# Designing an antibody against a Leptospira WGR domain protein

The target, a WGR domain protein from Leptospira: MKHYLTFQDDKSDKFWQIEVSENSFTVTYGKTGTSGQTQIKTFDDKEICLKEAKKLLSEKLKKGYVETDPPISSTSSDSSKKKTQLPQKLLFLKQNQK

The starting antibody Fv, numbered sequentially along each chain: VH: QVQLVQSGAEVKKPGASVKVSCKASGYTFTSAQVQWVRQAPGQGLEWMGEINLGNGKTEYTENFKDRVTMTRDTSTSTVYMELSSLRSEDTAVYYCARDKPGTARLNYYAVWGQGTLVTVSS VL: DIQMTQSPSSLSASVGDRVTITCGASENIDDELNWYQQKPGKAPKLLIYGADKLEDGVPSRFSGSGSGTDFTLTISSLQPEDFATYYCQNAYVKPFTFGQGTKVEIK

Predicted starting complex, target first:
């Protein structure tokens, strides 16, 4: 389980990410474009971990976060799912013009 | 029930170090993040830093980063906070606190140790 | 670092009074704010998390409200056991700083 969410309004531009691995989940969050802060939570049971991670994801979605594609990573991608992440690339290029 | 039991009071001289222990019971030790908070006599609460017990990662405030070390021992279910180069203004009650076990909720601290008084005097 | 400022620093009240305590953050912390109660010689006790969520076992006379930078703790009808010092804590980003505290005393 891996989900990347963003939240934007007039005052905020932030991200929230969760990844489940066995009996732990890792949450990374902060201002969009930064590495953010990371929290890990470990459970006795793999199924409890997944259940709790889904609850936390649901709470973030209810708060108005929206699931989006994560920032492009050229070194860690070994997936056959090579999809263009156009919104992030376009945003990055526009910001670099300044 | 989840409990955090801290080591006893300590009296130290300036320049010494102190190592406070925080022993957990009632749940799997590695499922917690533990913060350390101190309170000088008659003063408020001061957040010192945090250790993740699943991976051992630490984060300290700027005021303490050069003097504090937080560690864990999974075999004894114990967290340690060591503060070096003690001065009189380090006299305080030191608390460990953890997030609630068995829930995804982050950054709220439902379980507190009883506190450890550290007195630094010449 | 995010500064947390409580108001008032102290207050005197009678049993049955409605008490309000405010907490201001120097930056937007969304709803990631905790409230604690501390009695002399005791560790802090979590009352409210996420600005408005009541911790299990905490009496319903306690409530929290606010988001962004302005937060309030309310005790609807003060009881004898509520005379304590109350702290807010930023729980959004590290360092998870505390307010300076509000002491509630018997009038």
């Amino acid at each position: 389980m891996k989900h990347y969410l963003t939240f934007q309004d007039d005052k905020s531009d932030k991200f929230w990410q969760i990844e489940v691995s066995e009996n732990s989940f890792t949450v990374t969050y902060g201002k969009t474009g930064t590495s953010g802060q990371t929290q890990i939570k470990t459970f006795d049971d793999k199924e409890i971990c997944l259940k709790e991670a889904k609850k936390l994801l649901s709470e973030k979605l209810k708060k108005g976060y929206v699931e989006t594609d994560p920032p492009i990573s050229s070194t860690s991608s070994d997936s056959s799912k090579k999809k263009t992440q156009l919104p992030q690339k376009l945003l990055f290029l526009k910001q670099n013009q300044k | 029930q989840v409990q955090l039991v801290q080591s006893g009071a300590e009296v130290k001289k300036p320049g010494a170090s102190v190592k406070v222990s925080c022993k957990a019971s009632g749940y799997t030790f590695t499922s917690a993040q533990v913060q350390w908070v101190r309170q000088a006599p008659g003063q408020g609460l001061e957040w010192m830093g945090e250790i993740n017990l699943g991976n051992g990662k630490t984060e300290y405030t700027e005021n303490f980063k050069d003097r504090v070390t937080m560690t864990r021992d999974t075999s004894t279910s114990t967290v340690y906070m060591e503060l070096s180069s003690l001065r009189s203004e380090d006299t305080a009650v030191y608390y460990c606190a953890r997030d609630k076990p068995g829930t995804a909720r982050l950054n709220y601290y439902a379980v507190w140790g009883q506190g450890t008084l550290v007195t630094v005097s010449s | 670092d995010i500064q947390m400022t409580q108001s008032p620093s102290s207050l005197s009240a009678s049993v049955g009074d409605r008490v309000t305590i405010t907490c201001g953050a120097s930056e937007n912390i969304d709803d990631e704010l905790n409230w604690y109660q501390q009695k002399p010689g005791k560790a802090p006790k979590l009352l409210i998390y996420g600005a408005d969520k009541l911790e299990d076992g905490v009496p319903s006379r306690f409530s929290g409200s606010g988001s962004g930078t302005d937060f309030t703790l309310t005790i609807s009808s003060l009881q004898p056991e509520d005379f304590a010092t109350y702290y807010c804590q930023n729980a959004y980003v590290k360092p998870f700083t505390f307010g300076q505290g509000t002491k509630v005393e018997i009038k």

Every structure and binding effect here is a computed prediction, and none has been measured.

## Mutant 1

Problem: The reference, meaning the best design so far, is initially the starting antibody. Its VL Asp31 forms a salt bridge with target Lys63. What does threonine in its place do?

Solution: Predicted affinity is about the same. Threonine hydrogen-bonds to Lys63, apparently an adequate substitute.

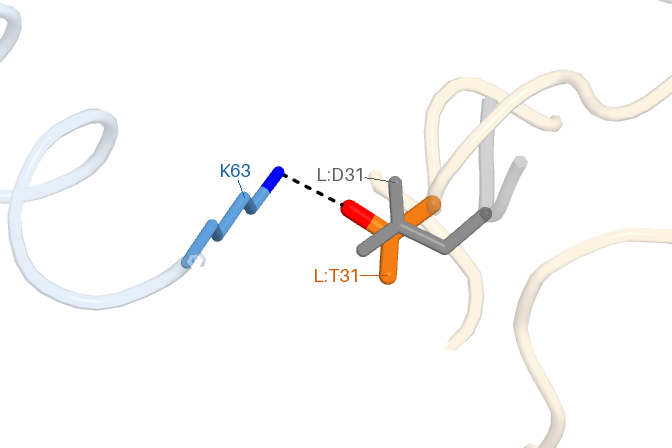
Threonine (orange) in place of VL Asp31 (gray), with target Lys63 (blue). In every panel, a dashed line is a polar contact in that particular model; the description keeps to bonds found in a majority of the models.

## Mutant 2

Problem: VL Val93 rests against target Gln37. What happens with serine there?

Solution: Predicted affinity holds steady. Serine only grazes target Tyr29 and Gln37, so valine's packing probably contributes little.

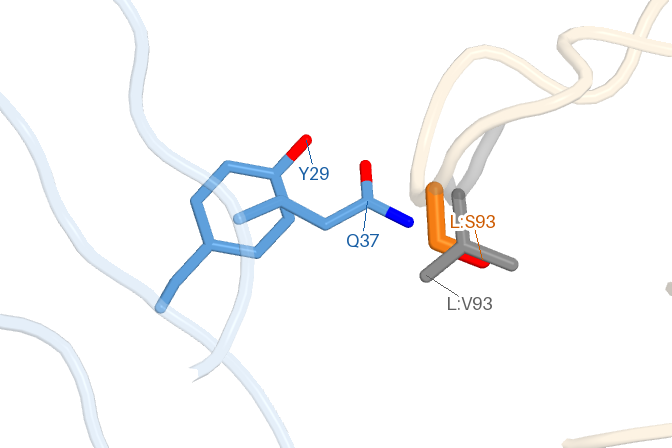
Serine in place of VL Val93, with target Tyr29 and Gln37.

## Mutant 3

Problem: VH Ser31 lies against target Thr42. How does asparagine compare?

Solution: Little changes in predicted affinity. Asparagine touches the same threonine, suggesting that either small polar residue serves.

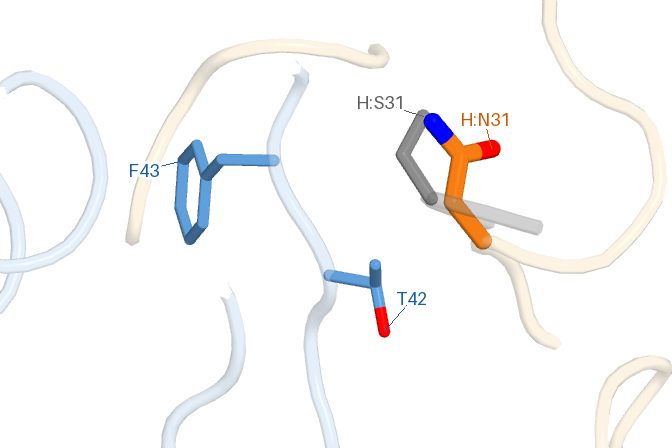
Asparagine in place of VH Ser31, with target Thr42 and Phe43.

## Mutant 4

Problem: What about glutamine in place of VL Val93, the neighbor of target Gln37?

Solution: Predicted affinity stays level. Glutamine also packs against Gln37, and its amide finds no new hydrogen bond.

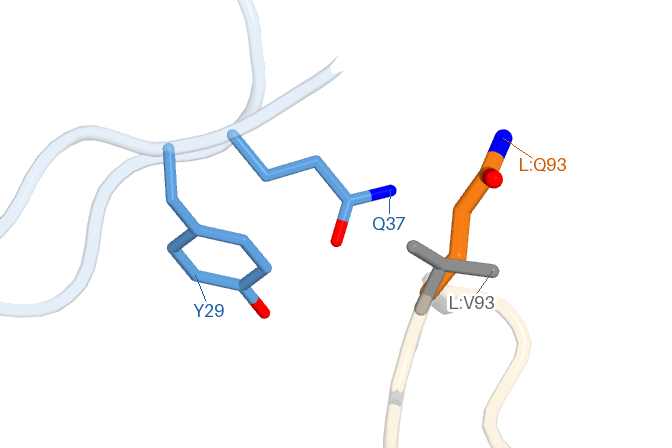
Glutamine in place of VL Val93, with target Tyr29 and Gln37.

## Mutant 5

Problem: VL Tyr92 makes a backbone hydrogen bond to target Tyr29. What follows from serine in its place?

Solution: Predicted affinity is essentially unchanged. The pose shifts, and serine just brushes target Tyr29 and Gln37. The contacts do not explain why losing the bond is tolerated.

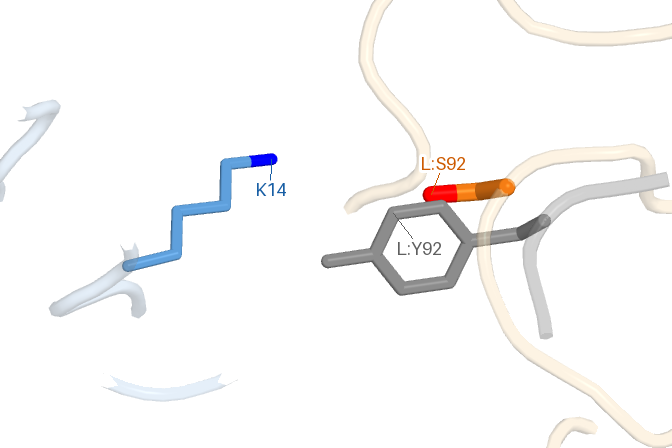
Serine in place of VL Tyr92, with target Lys14.

## Mutant 6

Problem: VH Asn52 packs against target Ile40. How does leucine fare?

Solution: The mutant matches the reference in predicted affinity. Leucine, similar in size, touches target Gln39 as well as Ile40, to no evident benefit.

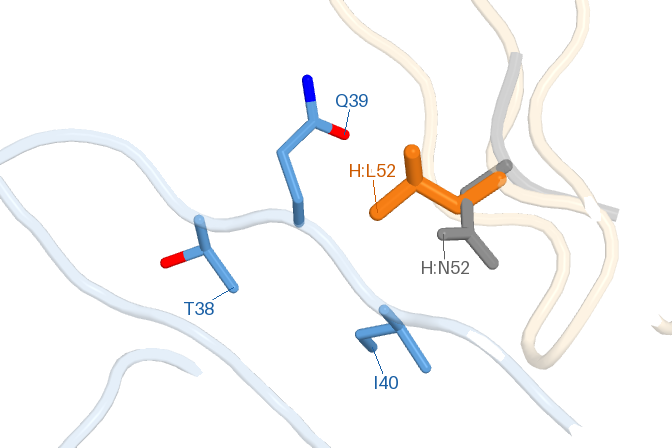
Leucine in place of VH Asn52, with target Thr38, Gln39 and Ile40.

## Mutant 7

Problem: VL Asp30, in CDR-L1, forms a salt bridge with target Lys14. What does glutamate do there?

Solution: Predicted affinity increases, and this mutant becomes the reference. Glutamate keeps Lys14, adds salt bridges to target Lys60 and Lys63, and both packs against and hydrogen-bonds to target Tyr65. The extra methylene probably carries the negative charge within reach of the whole lysine cluster.

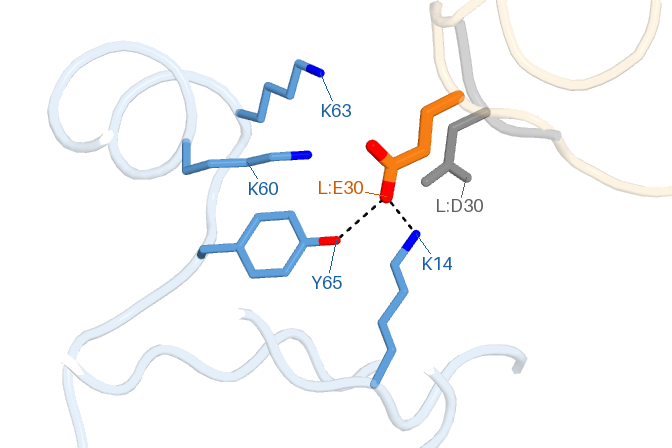
Glutamate in place of VL Asp30, with target Lys14, Lys60, Lys63 and Tyr65.

## Mutant 8

Problem: VH Ala104, in CDR-H3, touches target Phe25, Glu52 and Leu56, with a backbone hydrogen bond to Glu52. What is the effect of tyrosine in its place?

Solution: Predicted affinity increases, so the change is carried forward. Tyrosine retains those contacts, packs against target Lys55 and hydrogen-bonds to target Glu59. Its ring likely covers more of the partly nonpolar surface where helix meets strand, while its hydroxyl suits the acidic rim.

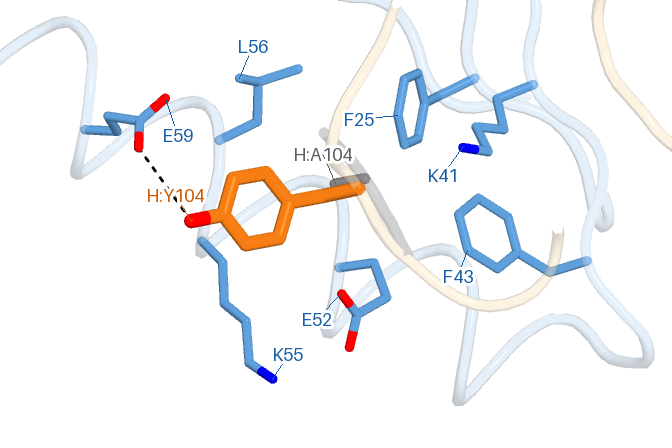
Tyrosine in place of VH Ala104, with target Phe25, Lys41, Phe43, Glu52, Lys55, Leu56 and Glu59.

## Mutant 9

Problem: VH Asn52 sits against target Ile40. What happens with arginine in its place?

Solution: Predicted affinity decreases, and asparagine stays. Arginine still touches Ile40 and hydrogen-bonds to the backbone of target Thr38, while VH Gln33 loses its packing against target Gln39. Since leucine is tolerated, arginine's length or charge may be the difficulty.

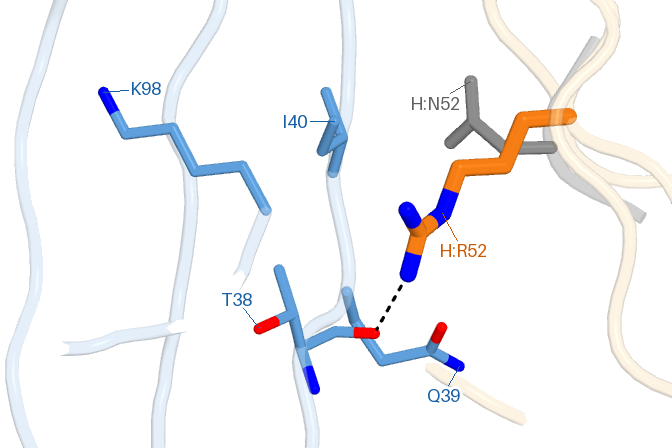
Arginine in place of VH Asn52, with target Thr38, Gln39, Ile40 and Lys98.

## Mutant 10

Problem: VL Val93 still contacts target Gln37. How does glutamate compare?

Solution: No real difference in predicted affinity emerges. Glutamate hardly reaches target Tyr29 and Gln37. With serine and glutamine also neutral, this side chain seems to matter little.

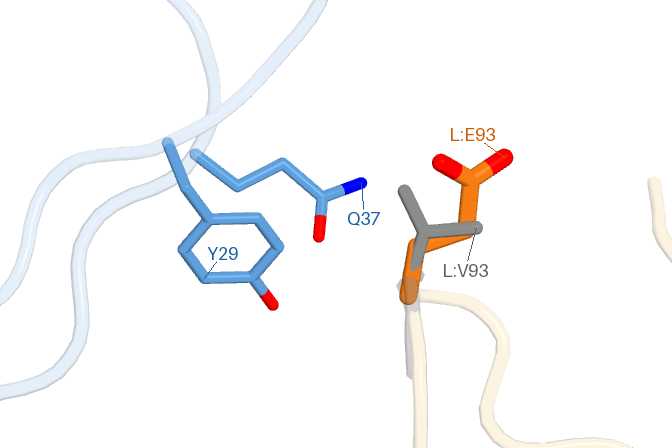
Glutamate in place of VL Val93, with target Tyr29 and Gln37.

## Mutant 11

Problem: VL Lys94, in CDR-L3, packs against target Gln37, bonds to it through its own backbone, and hydrogen-bonds to the backbone of target Thr38. What does arginine do there?

Solution: Predicted affinity increases, making this the new reference. Arginine preserves these contacts and adds a side-chain hydrogen bond to Gln37. Its guanidinium group offers more donors than lysine's amine, which plausibly suits this polar strand.

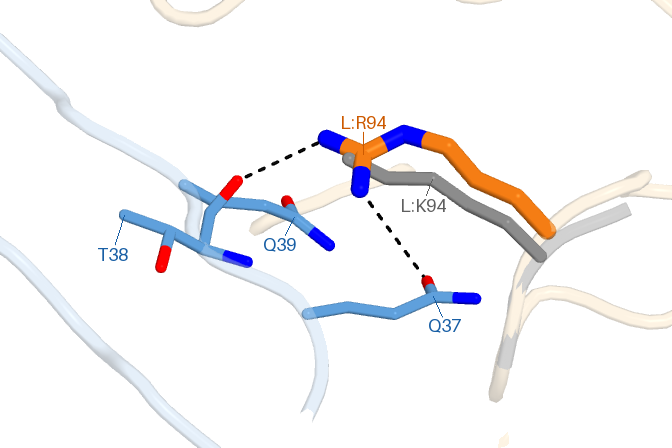
Arginine in place of VL Lys94, with target Gln37, Thr38 and Gln39.

## Mutant 12

Problem: VL Glu30 engages target Lys14, Lys60, Lys63 and Tyr65. What about tryptophan in place of Glu30?

Solution: Predicted affinity decreases sharply, so glutamate remains. Tryptophan lies against target Phe7 and Lys14, but the salt bridges and Tyr65 contacts vanish. Aromatic packing apparently cannot replace charge pairing here.

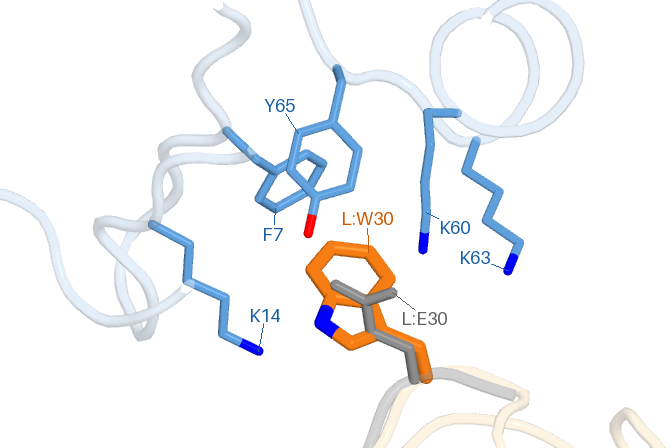
Tryptophan in place of VL Glu30, with target Phe7, Lys14, Lys60, Lys63 and Tyr65.

## Mutant 13

Problem: VH Arg105 makes a backbone hydrogen bond to target Lys41 and a salt bridge with target Glu59. How does tyrosine fare in its place?

Solution: Predicted affinity barely moves, and the reference stands. The backbone bond survives while the salt bridge goes, suggesting that this ion pair is dispensable.

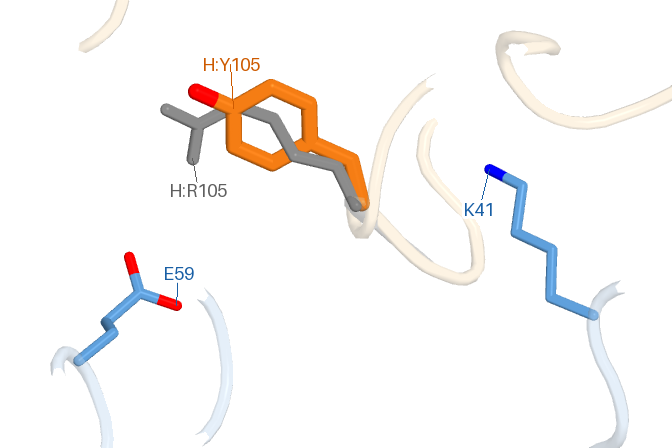
Tyrosine in place of VH Arg105, with target Lys41 and Glu59.

## Mutant 14

Problem: VH Tyr104 packs against target Phe25, Glu52, Lys55, Leu56 and Glu59, hydrogen-bonding to both glutamates. What follows from asparagine in its place?

Solution: A large decrease in predicted affinity follows, and tyrosine is kept. Asparagine touches Phe25, Glu52 and Leu56 and hydrogen-bonds to Glu52, but misses Lys55 and Glu59. Like alanine, it is probably too small to span the site.

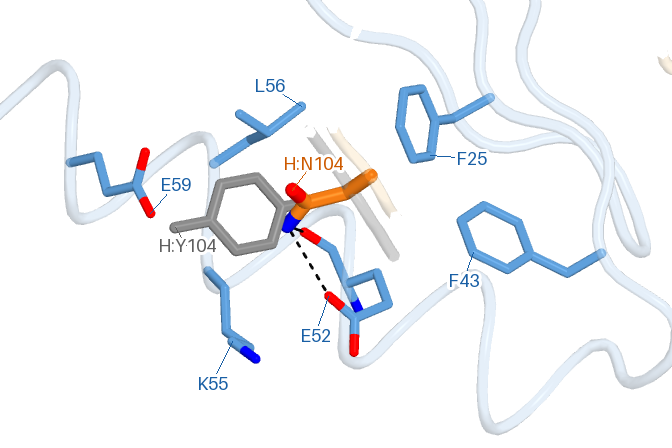
Asparagine in place of VH Tyr104, with target Phe25, Phe43, Glu52, Lys55, Leu56 and Glu59.

## Mutant 15

Problem: VL Arg94 packs against target Gln37 and hydrogen-bonds to it and to the target's Thr38 backbone. What does serine do there?

Solution: Predicted affinity decreases. Serine keeps the hydrogen bonds to Gln37 but loses the packing and the Thr38 bond, presumably for lack of reach.

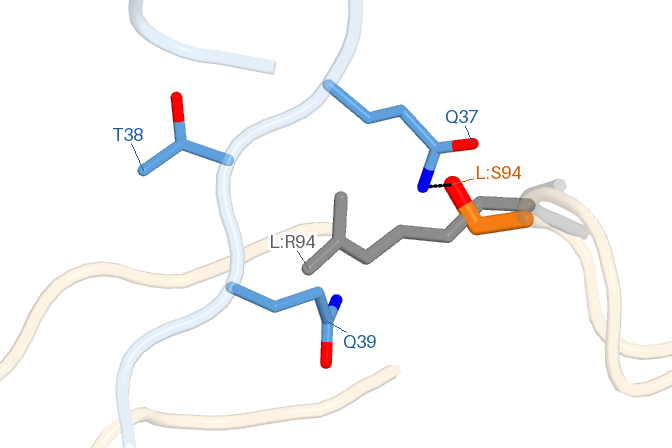
Serine in place of VL Arg94, with target Gln37, Thr38 and Gln39.

## Mutant 16

Problem: And glutamine in place of VL Arg94, the partner of target Gln37 and Thr38?

Solution: Here too predicted affinity decreases, so arginine stays. Glutamine keeps the packing and backbone bond with Gln37, but its side chain bonds to neither residue. Arginine's advantage may lie in doing all of these together.

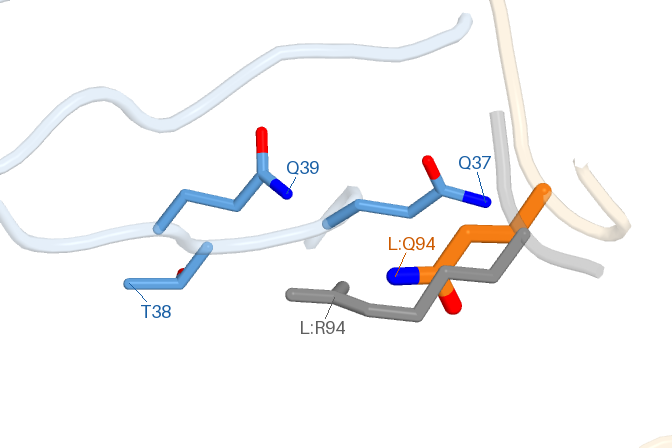
Glutamine in place of VL Arg94, with target Gln37, Thr38 and Gln39.

## Mutant 17

Problem: VL Glu30 pairs with target Lys14, Lys60 and Lys63 and contacts target Tyr65. What happens with aspartate in its place?

Solution: Predicted affinity decreases, and the reference is retained. Aspartate holds Lys14 and hydrogen-bonds to Tyr65, but loses Lys60 and Lys63. The charge is identical, so length is the likely cause.

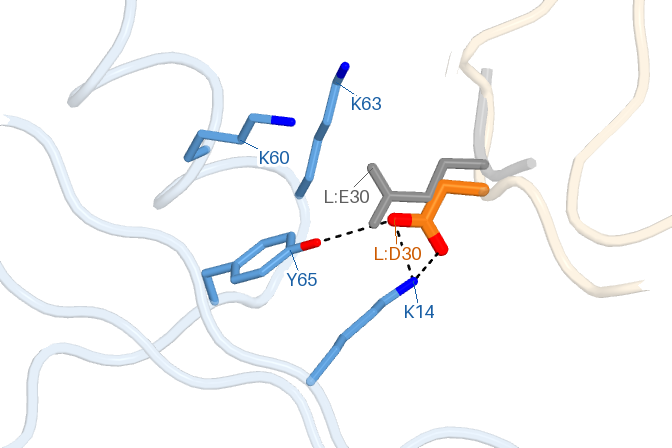
Aspartate in place of VL Glu30, with target Lys14, Lys60, Lys63 and Tyr65.

## The final design

The best design overall is mutant 11, which combines VL Glu30, VH Tyr104 and VL Arg94. Its predicted affinity is far above the starting antibody's, and its interface is modelled with confidence.

Its sequence: VH: QVQLVQSGAEVKKPGASVKVSCKASGYTFTSAQVQWVRQAPGQGLEWMGEINLGNGKTEYTENFKDRVTMTRDTSTSTVYMELSSLRSEDTAVYYCARDKPGTYRLNYYAVWGQGTLVTVSS VL: DIQMTQSPSSLSASVGDRVTITCGASENIEDELNWYQQKPGKAPKLLIYGADKLEDGVPSRFSGSGSGTDFTLTISSLQPEDFATYYCQNAYVRPFTFGQGTKVEIK

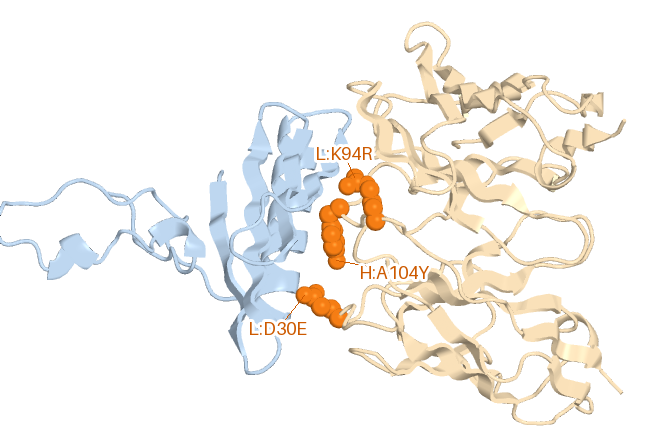
The final complex, with the target pale blue, the antibody pale orange and the changed side chains as orange spheres.

## What this target wants

The predictions favor an acid long enough to reach target Lys14, Lys60 and Lys63, namely glutamate at VL 30. At VH 104 they favor tyrosine, whose ring and hydroxyl span the surface from target Phe25 to Glu59. At VL 94 they favor arginine, a long hydrogen-bond donor for target Gln37 and Thr38.

The modelled interface also rests on contacts left untested: VH Asp99 and the CDR-H3 backbone hold target Lys41, VH Leu106 and Asn107 meet target Gln39, and VL Glu32 pairs with target Lys60 and Lys63. VL 31, 92 and 93 and VH 31 and 105 tolerate the substitutions tried.

The predictions argue against aspartate or especially tryptophan at VL 30, small side chains at VH 104, serine or glutamine at VL 94, and arginine at VH 52.